Q: A phenylalanine sits on one of the strands at this site, offering a flat, greasy surface to an antibody. What protein does it belong to?

A: The sulfur carrier subunit of molybdopterin synthase from a Euryarchaeota archaeon. All structures and outcomes here come from a structural model, so they are plausible predictions that remain unverified.

Q: These are the starting sequences, with each antibody chain numbered sequentially.

Target: MAEQNARVSVSVVAFGPLKDEIAQNQIVILDNNSTIEHLIRILKIEKWLDQGLTVALNGNRCELSSMLEDGDEVALLPPVSGG

Antibody Fv: VH: EVQLQESGPSLVKPSQTLSLTCSVTGDSVSRHMRSWIRKFPGNKLEYMGYIQLIGLTYYHPSLKSRISITRDTSKNQYYLQLNSVTTEDTATYYCARFPHDYWGQGTSVTVSS VL: DIVLTQSPATLSVTPGDSVSLSCRASQSVDYNLHWYQQKSHESPRLLIKYADERVSGIPSRFSGSGSGTDFTLSINSVETEDFGMYFCQQFYQIPWTFGGGTKLEIK

Here is the predicted structure of the unmutated complex.
């Protein structure tokens, strides 16, 4: 991170049992060209992917490869049962 | 050409409710987290709260019992309601979007008998 | 609440001078700090985000540095259009807070 690259700020909202592991609301700063997968690794919640975590980017269900832009909002919705 | 514009009364009596509107053009009100910030006499800024894209709100703890932030996506507007105002609520009120790259012009509100 | 203390409160300079404005946080805010300029009767203008990243369109004479608790906004060769208020703001922990401001004025 020595170069002058644009950073992006992403608003993260955690629901359900995720709130026991990460802050319910937080701003995460990421490098340009970061994806949802990068965000999940930074938050250290990869295990929830195997348990059926749903990720919404700006209100829409998204893929792990989806790119993040400055001002994006990511909602992290774990499954309500069996999760 | 994103623009935000505050509108509402410039004078409100103590104990009344202050209601302000932020009108958004060039952008969708539901694409960014939307906030209200105020500047008191003496240049003190306070981040009052915000509404997230999913509709959840955050409010400054000192305001939590009196404040409401809502939006209307069909009008591309969002709103501040501050109940039971006192003279200490006299300030310039700004609407802004996350990540604070666009602000409204600000609207001056005086709370006085 | 995280308190941001800006110093000096007022800085009187002649155009062409180089200046540094200080913002000190009561606890670490990492890189979650923005700098704003506000001229009379205008809304705040974002200058520097994430402590050191100049916003597109902001003149190169503005730069930011620091992390954690100690932050500096530098203006190399002040121009007449630069006079006004400067605020820092943290967004590390809610409630998000602003510094008390530094007034940059003509000597």
């Amino acid at each position: 991170m020595a170069e002058q690259n644009a950073r992006v700020s992403v608003s993260v909202v955690a629901f359900g049992p995720l709130k026991d592991e990460i802050a319910q609301n937080q701003i995460v700063i990421l490098d340009n060209n970061s994806t949802i997968e990068h965000l999940i690794r930074i938050l250290k919640i990869e295990k929830w992917l195997d348990q059926g975590l749903t990720v919404a980017l700006n209100g829409n269900r998204c893929e792990l490869s989806s790119m993040l832009e400055d001002g994006d909002e990511v909602a992290l919705l774990p499954p309500v049962s069996g999760g | 050409e994103v623009q935000l514009q505050e509108s509402g009364p410039s004078l409100v009596k103590p104990s009344q409710t202050l209601s302000l509107t932020c009108s958004v053009t060039g952008d969708s009100v539901s694409r960014h987290m939307r906030s209200w910030i105020r500047k008191f006499p003496g240049n003190k800024l306070e981040y009052m709260g915000y509404i997230q894209l999913i509709g959840l709100t955050y409010y400054h703890p000192s305001l939590k019992s009196r404040i409401s932030i809502t939006r209307d996506t069909s009008k591309n507007q969002y709103y501040l309601q501050l109940n039971s105002v006192t003279t200490e609520d006299t300030a310039t009120y700004y609407c802004a979007r996350f990540p604070h790259d666009y602000w409204g012009q600000g609207t001056s509100v005086t709370v006085s008998s | 609440d995280i308190v941001l203390t800006q110093s000096p409160a007022t800085l009187s300079v002649t155009p062409g001078d180089s200046v540094s404005l200080s913002c000190r946080a009561s606890q670490s805010v990492d890189y979650n700090l923005h700098w704003y300029q506000q001229k009379s009767h205008e809304s705040p203008r974002l200058l520097i985000k994430y402590a050191d990243e100049r916003v597109s369109g902001i003149p190169s004479r503005f730069s930011g540095s620091g992390s954690g608790t100690d932050f500096t906004l530098s203006i190399n060769s002040v121009e007449t259009e630069d006079f006004g208020m400067y605020f820092c703001q943290q967004f590390y922990q809610i409630p998000w807070t602003f510094g008390g401001g530094t007034k940059l004025e003509i000597k």

Each mutant is compared with the baseline, the best design so far. What does heavy Phe98Ile do to predicted binding?

A: It becomes much weaker. Heavy Phe98, in CDR-H3, rests against target Ser9, Ile27 and Gly71. With isoleucine, the model finds no reliable placement for the antibody. A branched side chain probably cannot cover that patch as the flat ring does.

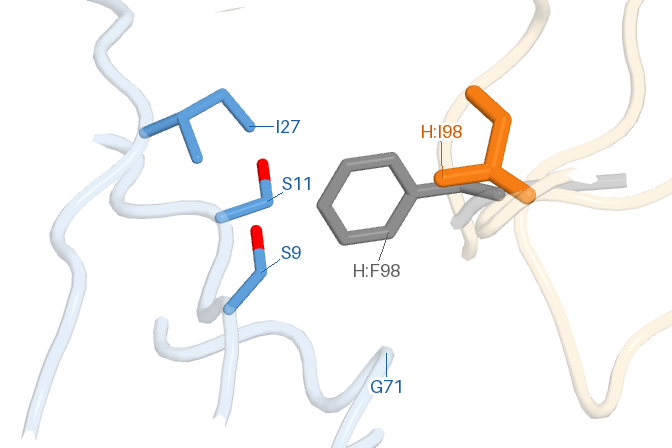
Heavy Phe98Ile beside target Ser9, Ile27 and Gly71, with the old side chain gray, the new one orange and target residues blue. Throughout, dashed lines are the polar contacts of just the one model drawn; only those that persist from model to model count as bonds in the text.

Q: Does heavy Phe98Leu gain or lose predicted affinity?

A: It loses a great deal. Leucine is also hydrophobic and branches farther from the backbone, yet the docking is again uncertain. Greasiness alone seems insufficient.

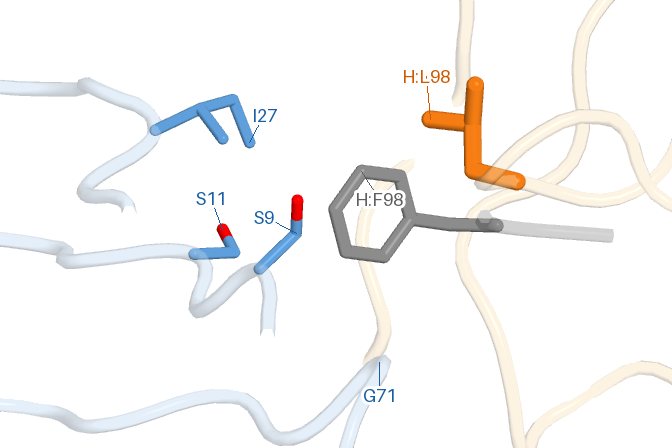
Heavy Phe98Leu with target Ser9, Ile27 and Gly71.

Q: Give me a call on heavy Phe98Asp: keep, cut or indifferent?

A: Cut; modelled binding worsens sharply, and no dependable complex forms. Aspartate removes the ring and would put a charge beside target Ile27, where shedding water is probably costly.

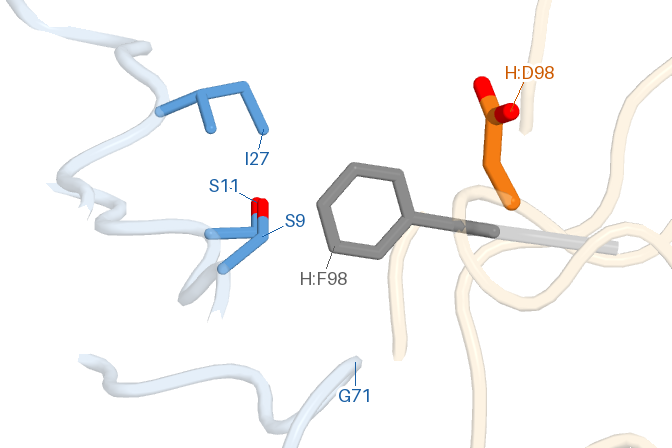
Heavy Phe98Asp near target Ser9, Ile27 and Gly71.

Q: What consequence does light Lys49Tyr have?

A: Predicted binding becomes far weaker. This framework lysine forms a salt bridge with target Asp70, and the mutant has no trustworthy binding arrangement. Losing the positive charge is a likely cause, though tyrosine's bulk could contribute.

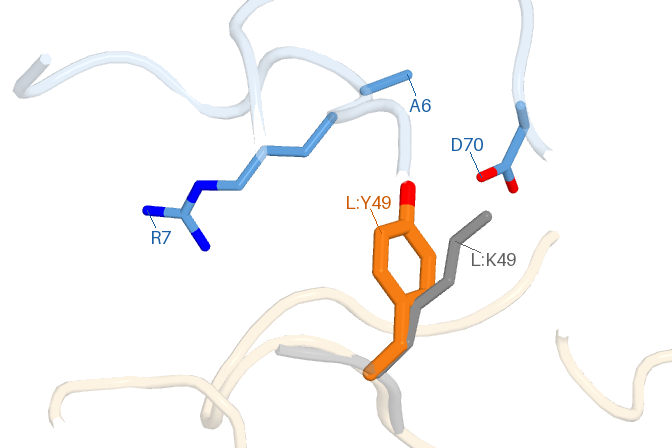
Light Lys49Tyr, laid onto the earlier design's pose, with target Ala6, Arg7 and Asp70.

Q: Explain whether heavy Leu56Met gains or loses affinity.

A: Neither; predicted affinity is about the same, and leucine stays. Both side chains reach from CDR-H2 to target Phe15, the phenylalanine you mentioned. That ring appears to accept either hydrophobic partner.

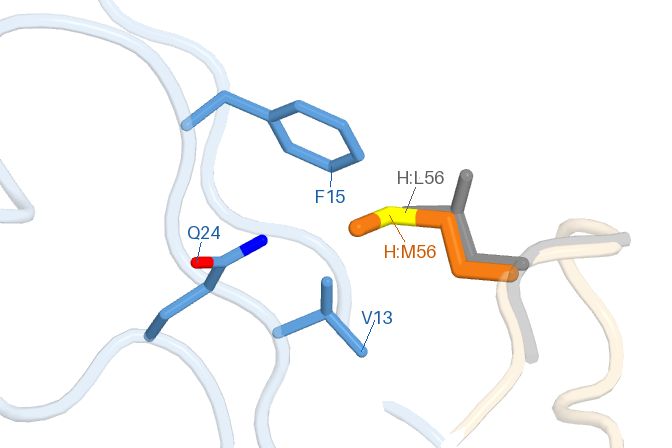
Heavy Leu56Met with target Val13, Phe15 and Gln24.

Q: Keep or cut heavy Gln52Arg?

A: Cut; computed binding worsens. The CDR-H2 glutamine hydrogen-bonds to target Asn25 and leans on target Glu73. Arginine might seem a partner for that glutamate, but the model cannot place the mutant with confidence. A long, charged side chain may fit poorly so near target Val13.

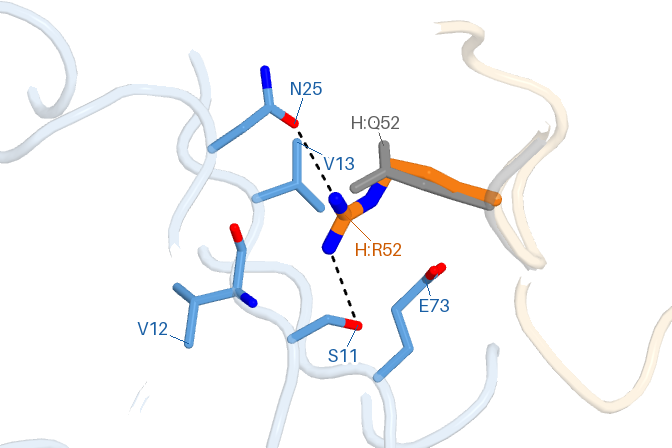
Heavy Gln52Arg among target Ser11, Val13, Asn25 and Glu73.

Q: How does light Arg54Gly affect binding?

A: Predicted binding is essentially unchanged, so the baseline stands. Neither arginine nor glycine at this CDR-L2 position touches the target consistently, which probably leaves little to lose.

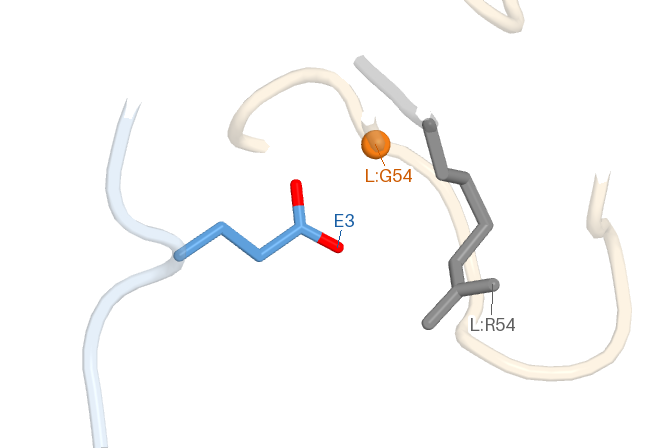
Light Arg54Gly with target Glu3.

Q: Is affinity gained or lost with light Asp52Asn?

A: Neither; modelled affinity is roughly conserved, and aspartate stays. Its salt bridge from CDR-L2 to target Arg7 disappears, and asparagine finds no lasting contact. Light Lys49 gains a hydrogen bond to target Asn5, which may compensate, or the bridge may simply be worth little.

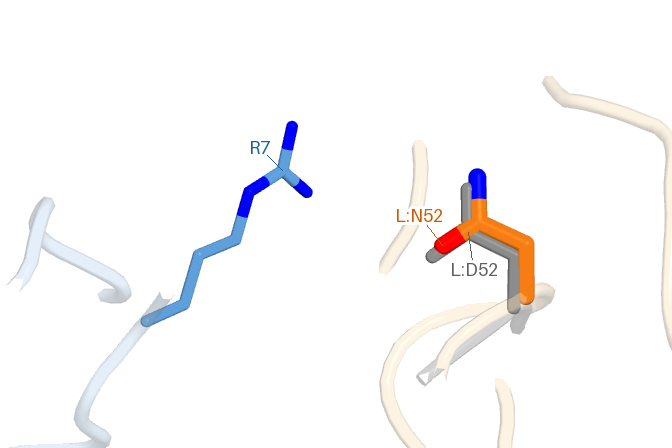
Light Asp52Asn with target Arg7.

Q: Your call on heavy Ile54Val?

A: Keep; predicted binding improves, making this the new baseline. Both residues, in CDR-H2, nestle against target Val13 and Phe15 and make a backbone hydrogen bond to target Glu73. The unchanged contacts don't explain the gain. Valine, one carbon smaller, may fit with less crowding.

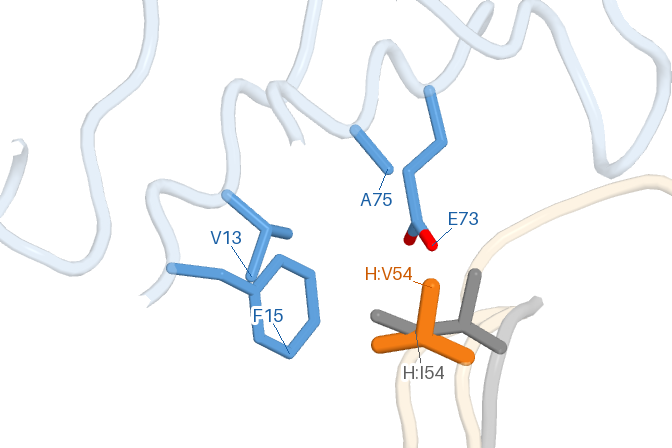
Heavy Ile54Val against target Val13, Phe15, Glu73 and Ala75.

Q: What follows from heavy Arg31Gly/Phe98Trp together with light Tyr50Gly/Phe91Ile?

A: Predicted binding becomes weaker, so none is kept. Heavy Arg31 in CDR-H1 gives up its salt bridges to target Glu69 and Asp72. Light Tyr50 in CDR-L2 had covered target Arg7, Val8, Ser9 and Ile29 and made side-chain hydrogen bonds; glycine offers only a backbone bond to Arg7.

In CDR-L3, light Phe91 lay against target Ile27 and Ile29, whereas isoleucine just grazes Ser9 and Ile27. Heavy Trp98 extends its reach to target Val10 and Ser11, but heavy Pro99 leaves target Asp70. The blame cannot be assigned to one mutation.

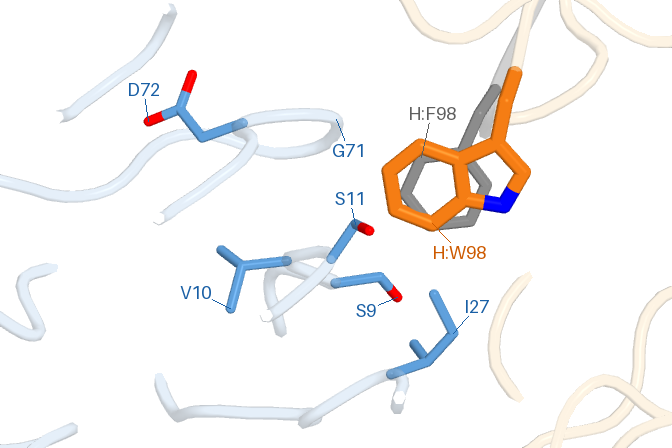
Heavy Phe98Trp with target Ser9, Val10, Ser11, Ile27, Gly71 and Asp72.

Q: Does heavy Phe98Met raise or lower affinity?

A: It lowers predicted affinity greatly and is dropped. Methionine is long and adaptable, yet no convincing complex replaces the ring's contacts with target Ser9, Ile27 and Gly71. Flexibility apparently cannot substitute for phenylalanine's shape.

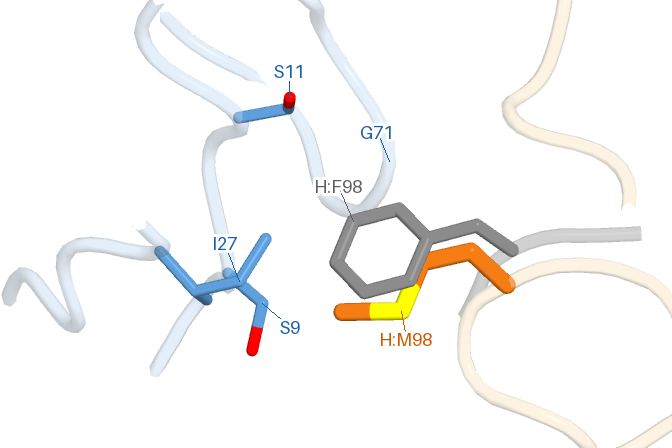
Heavy Phe98Met beside target Ser9, Ile27 and Gly71.

Q: Keep, cut or indifferent on heavy Leu53Tyr/Val54Ile/Phe98Ile with light Asp52Asn?

A: Cut; modelled binding is far worse, with no settled docking. Heavy Phe98Ile was very damaging alone and could account for this. Heavy Val54Ile undoes an earlier gain, while light Asp52Asn was neutral alone. That leaves no way to judge tyrosine in place of heavy Leu53, which contacts target Asn58 and Glu73.

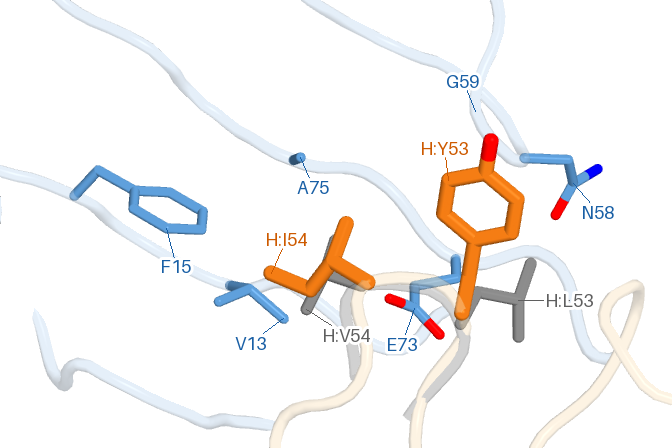
Heavy Val54Ile and Leu53Tyr with target Val13, Phe15, Asn58 and Glu73.

Q: What does heavy Gln52Leu mean for binding?

A: Predicted binding becomes stronger, and leucine joins the baseline. It rests against target Asn25, and heavy Tyr50 takes over from glutamine in hydrogen-bonding to that residue. Heavy Leu56 gains contact with target Gln24, although heavy Arg31 loses its bridge to target Asp72. Given the arginine result, this spot seems to prefer a compact, nonpolar side chain, with a neighbour supplying the polar bond.

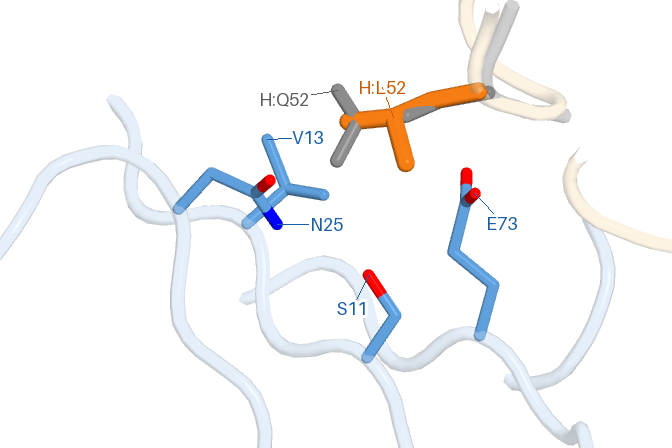
Heavy Gln52Leu among target Ser11, Val13, Asn25 and Glu73.

Q: Explain whether light Tyr31Leu gains or loses affinity.

A: It gains predicted affinity and is carried forward. The CDR-L1 tyrosine pressed on target Arg7 and Ile29, which leucine only brushes. Meanwhile heavy Arg31 recovers its salt bridge to target Asp72. Less bulk on the light side may let the whole antibody settle better.

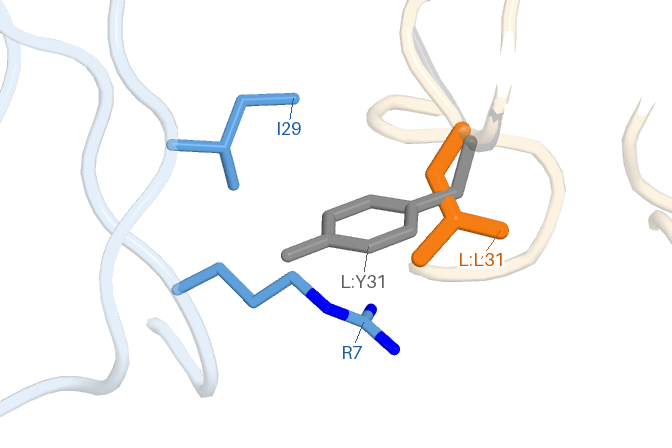
Light Tyr31Leu with target Arg7 and Ile29.

Q: Give me a call on heavy His100Phe with light Tyr50Val/Tyr92Lys/Trp96Phe.

A: Keep; computed binding improves, and the whole set enters the baseline. Light Val50 gives up tyrosine's hydrogen bonds to target Ser9 and Asp70, but still meets target Ile29 and bonds through the backbone to target Arg7. Light Leu31 now sits against that arginine too.

Light Phe96 in CDR-L3 makes less contact with target Ile27 than tryptophan did. Heavy position 100 and light position 92 have no regular target contact before or after. The contacts don't clearly explain the gain, and no single mutation can be credited.

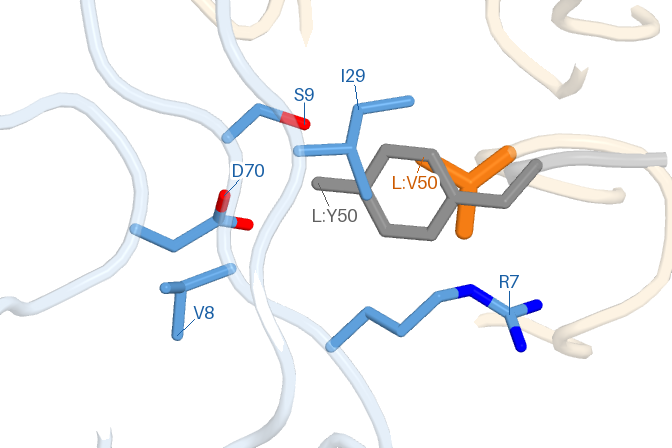
Light Tyr50Val with target Arg7, Ser9, Ile29 and Asp70.

Q: What consequence does heavy Phe98Trp have on its own?

A: Predicted binding becomes weaker, so phenylalanine stays. Its ring lies across target Ser9, Val10, Ile27 and Gly71, while tryptophan holds none of these steadily in this background. The bridge from heavy Arg31 to target Asp72 also goes. Being aromatic is apparently not enough, and the larger ring may disturb the fit.

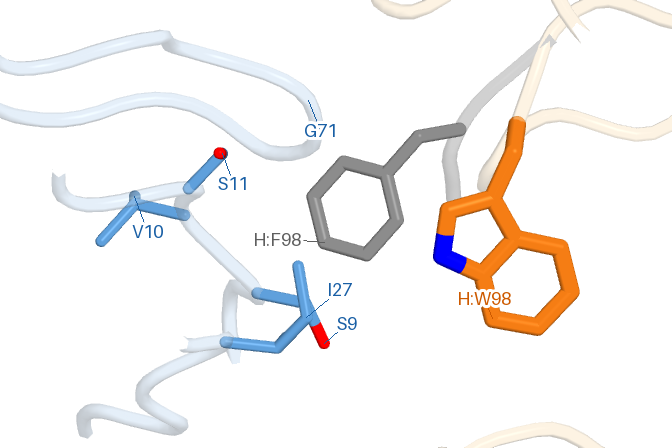
Heavy Phe98Trp near target Ser9, Val10, Ile27 and Gly71.

Q: Does heavy Leu56Val/Pro99Leu with light Lys49Ser/Phe91Gly gain or lose affinity?

A: It loses a large amount of predicted affinity, and the baseline holds. Light Ser49 lacks lysine's bonds to target Asn5 and Asp70, and light Gly91 leaves target Ile27 and Ile29 largely uncovered. In CDR-H3, heavy Leu99 meets target Ser9 instead of Asp70 and Gly71.

Heavy Val56 touches target Phe15 rather than Gln24, and heavy Val54 comes away from target Val13 and Phe15. The damage at light position 49 echoes the tyrosine mutant, but these effects cannot be separated.

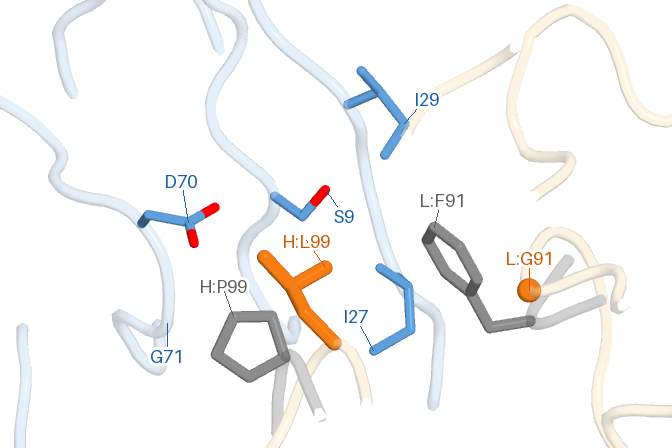
Heavy Pro99Leu and light Phe91Gly with target Ser9, Ile27, Ile29, Asp70 and Gly71.

Q: Which design is best overall?

A: The one carrying heavy Gln52Leu/Ile54Val/His100Phe and light Tyr31Leu/Tyr50Val/Tyr92Lys/Trp96Phe. It is predicted to bind far better than the start, with a confidently modelled interface.

Final design: VH: EVQLQESGPSLVKPSQTLSLTCSVTGDSVSRHMRSWIRKFPGNKLEYMGYILLVGLTYYHPSLKSRISITRDTSKNQYYLQLNSVTTEDTATYYCARFPFDYWGQGTSVTVSS VL: DIVLTQSPATLSVTPGDSVSLSCRASQSVDLNLHWYQQKSHESPRLLIKVADERVSGIPSRFSGSGSGTDFTLSINSVETEDFGMYFCQQFKQIPFTFGGGTKLEIK

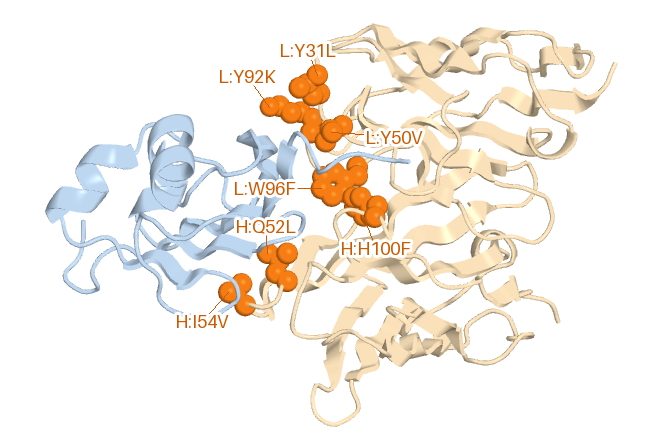
The whole final complex, with the target pale blue, the antibody pale orange and side chains that differ from the start as orange spheres.

Q: What does this target want from a binder?

A: Above all, the predictions favor phenylalanine at heavy position 98, over target Ser9, Val10, Ile27 and Gly71. Aliphatic, acidic and larger aromatic replacements all fare worse.

They also favor modest hydrophobic side chains in CDR-H2: heavy Val54 against target Val13 and Phe15, heavy Leu52 against Val13 and Asn25, and leucine or methionine at heavy position 56. The best design retains backbone bonds from heavy Leu53 and Val54 to target Glu73, and the bond from heavy Tyr50 to target Asn25.

Positive residues suit the target's acidic loop, with light Lys49 at Asp70 and heavy Arg31 at Asp72, though only the lysine is tested alone. Light Phe91 covers target Ile27 and Ile29 and heavy Pro99 meets target Asp70 and Gly71, but their importance rests only on combined mutants. Near target Arg7 and Ile29, leucine is favored over tyrosine at light position 31, and valine is accommodated at light position 50.

The predictions argue against replacing heavy Phe98 or light Lys49, against arginine at heavy position 52, and against assuming that a bigger side chain makes a better fit.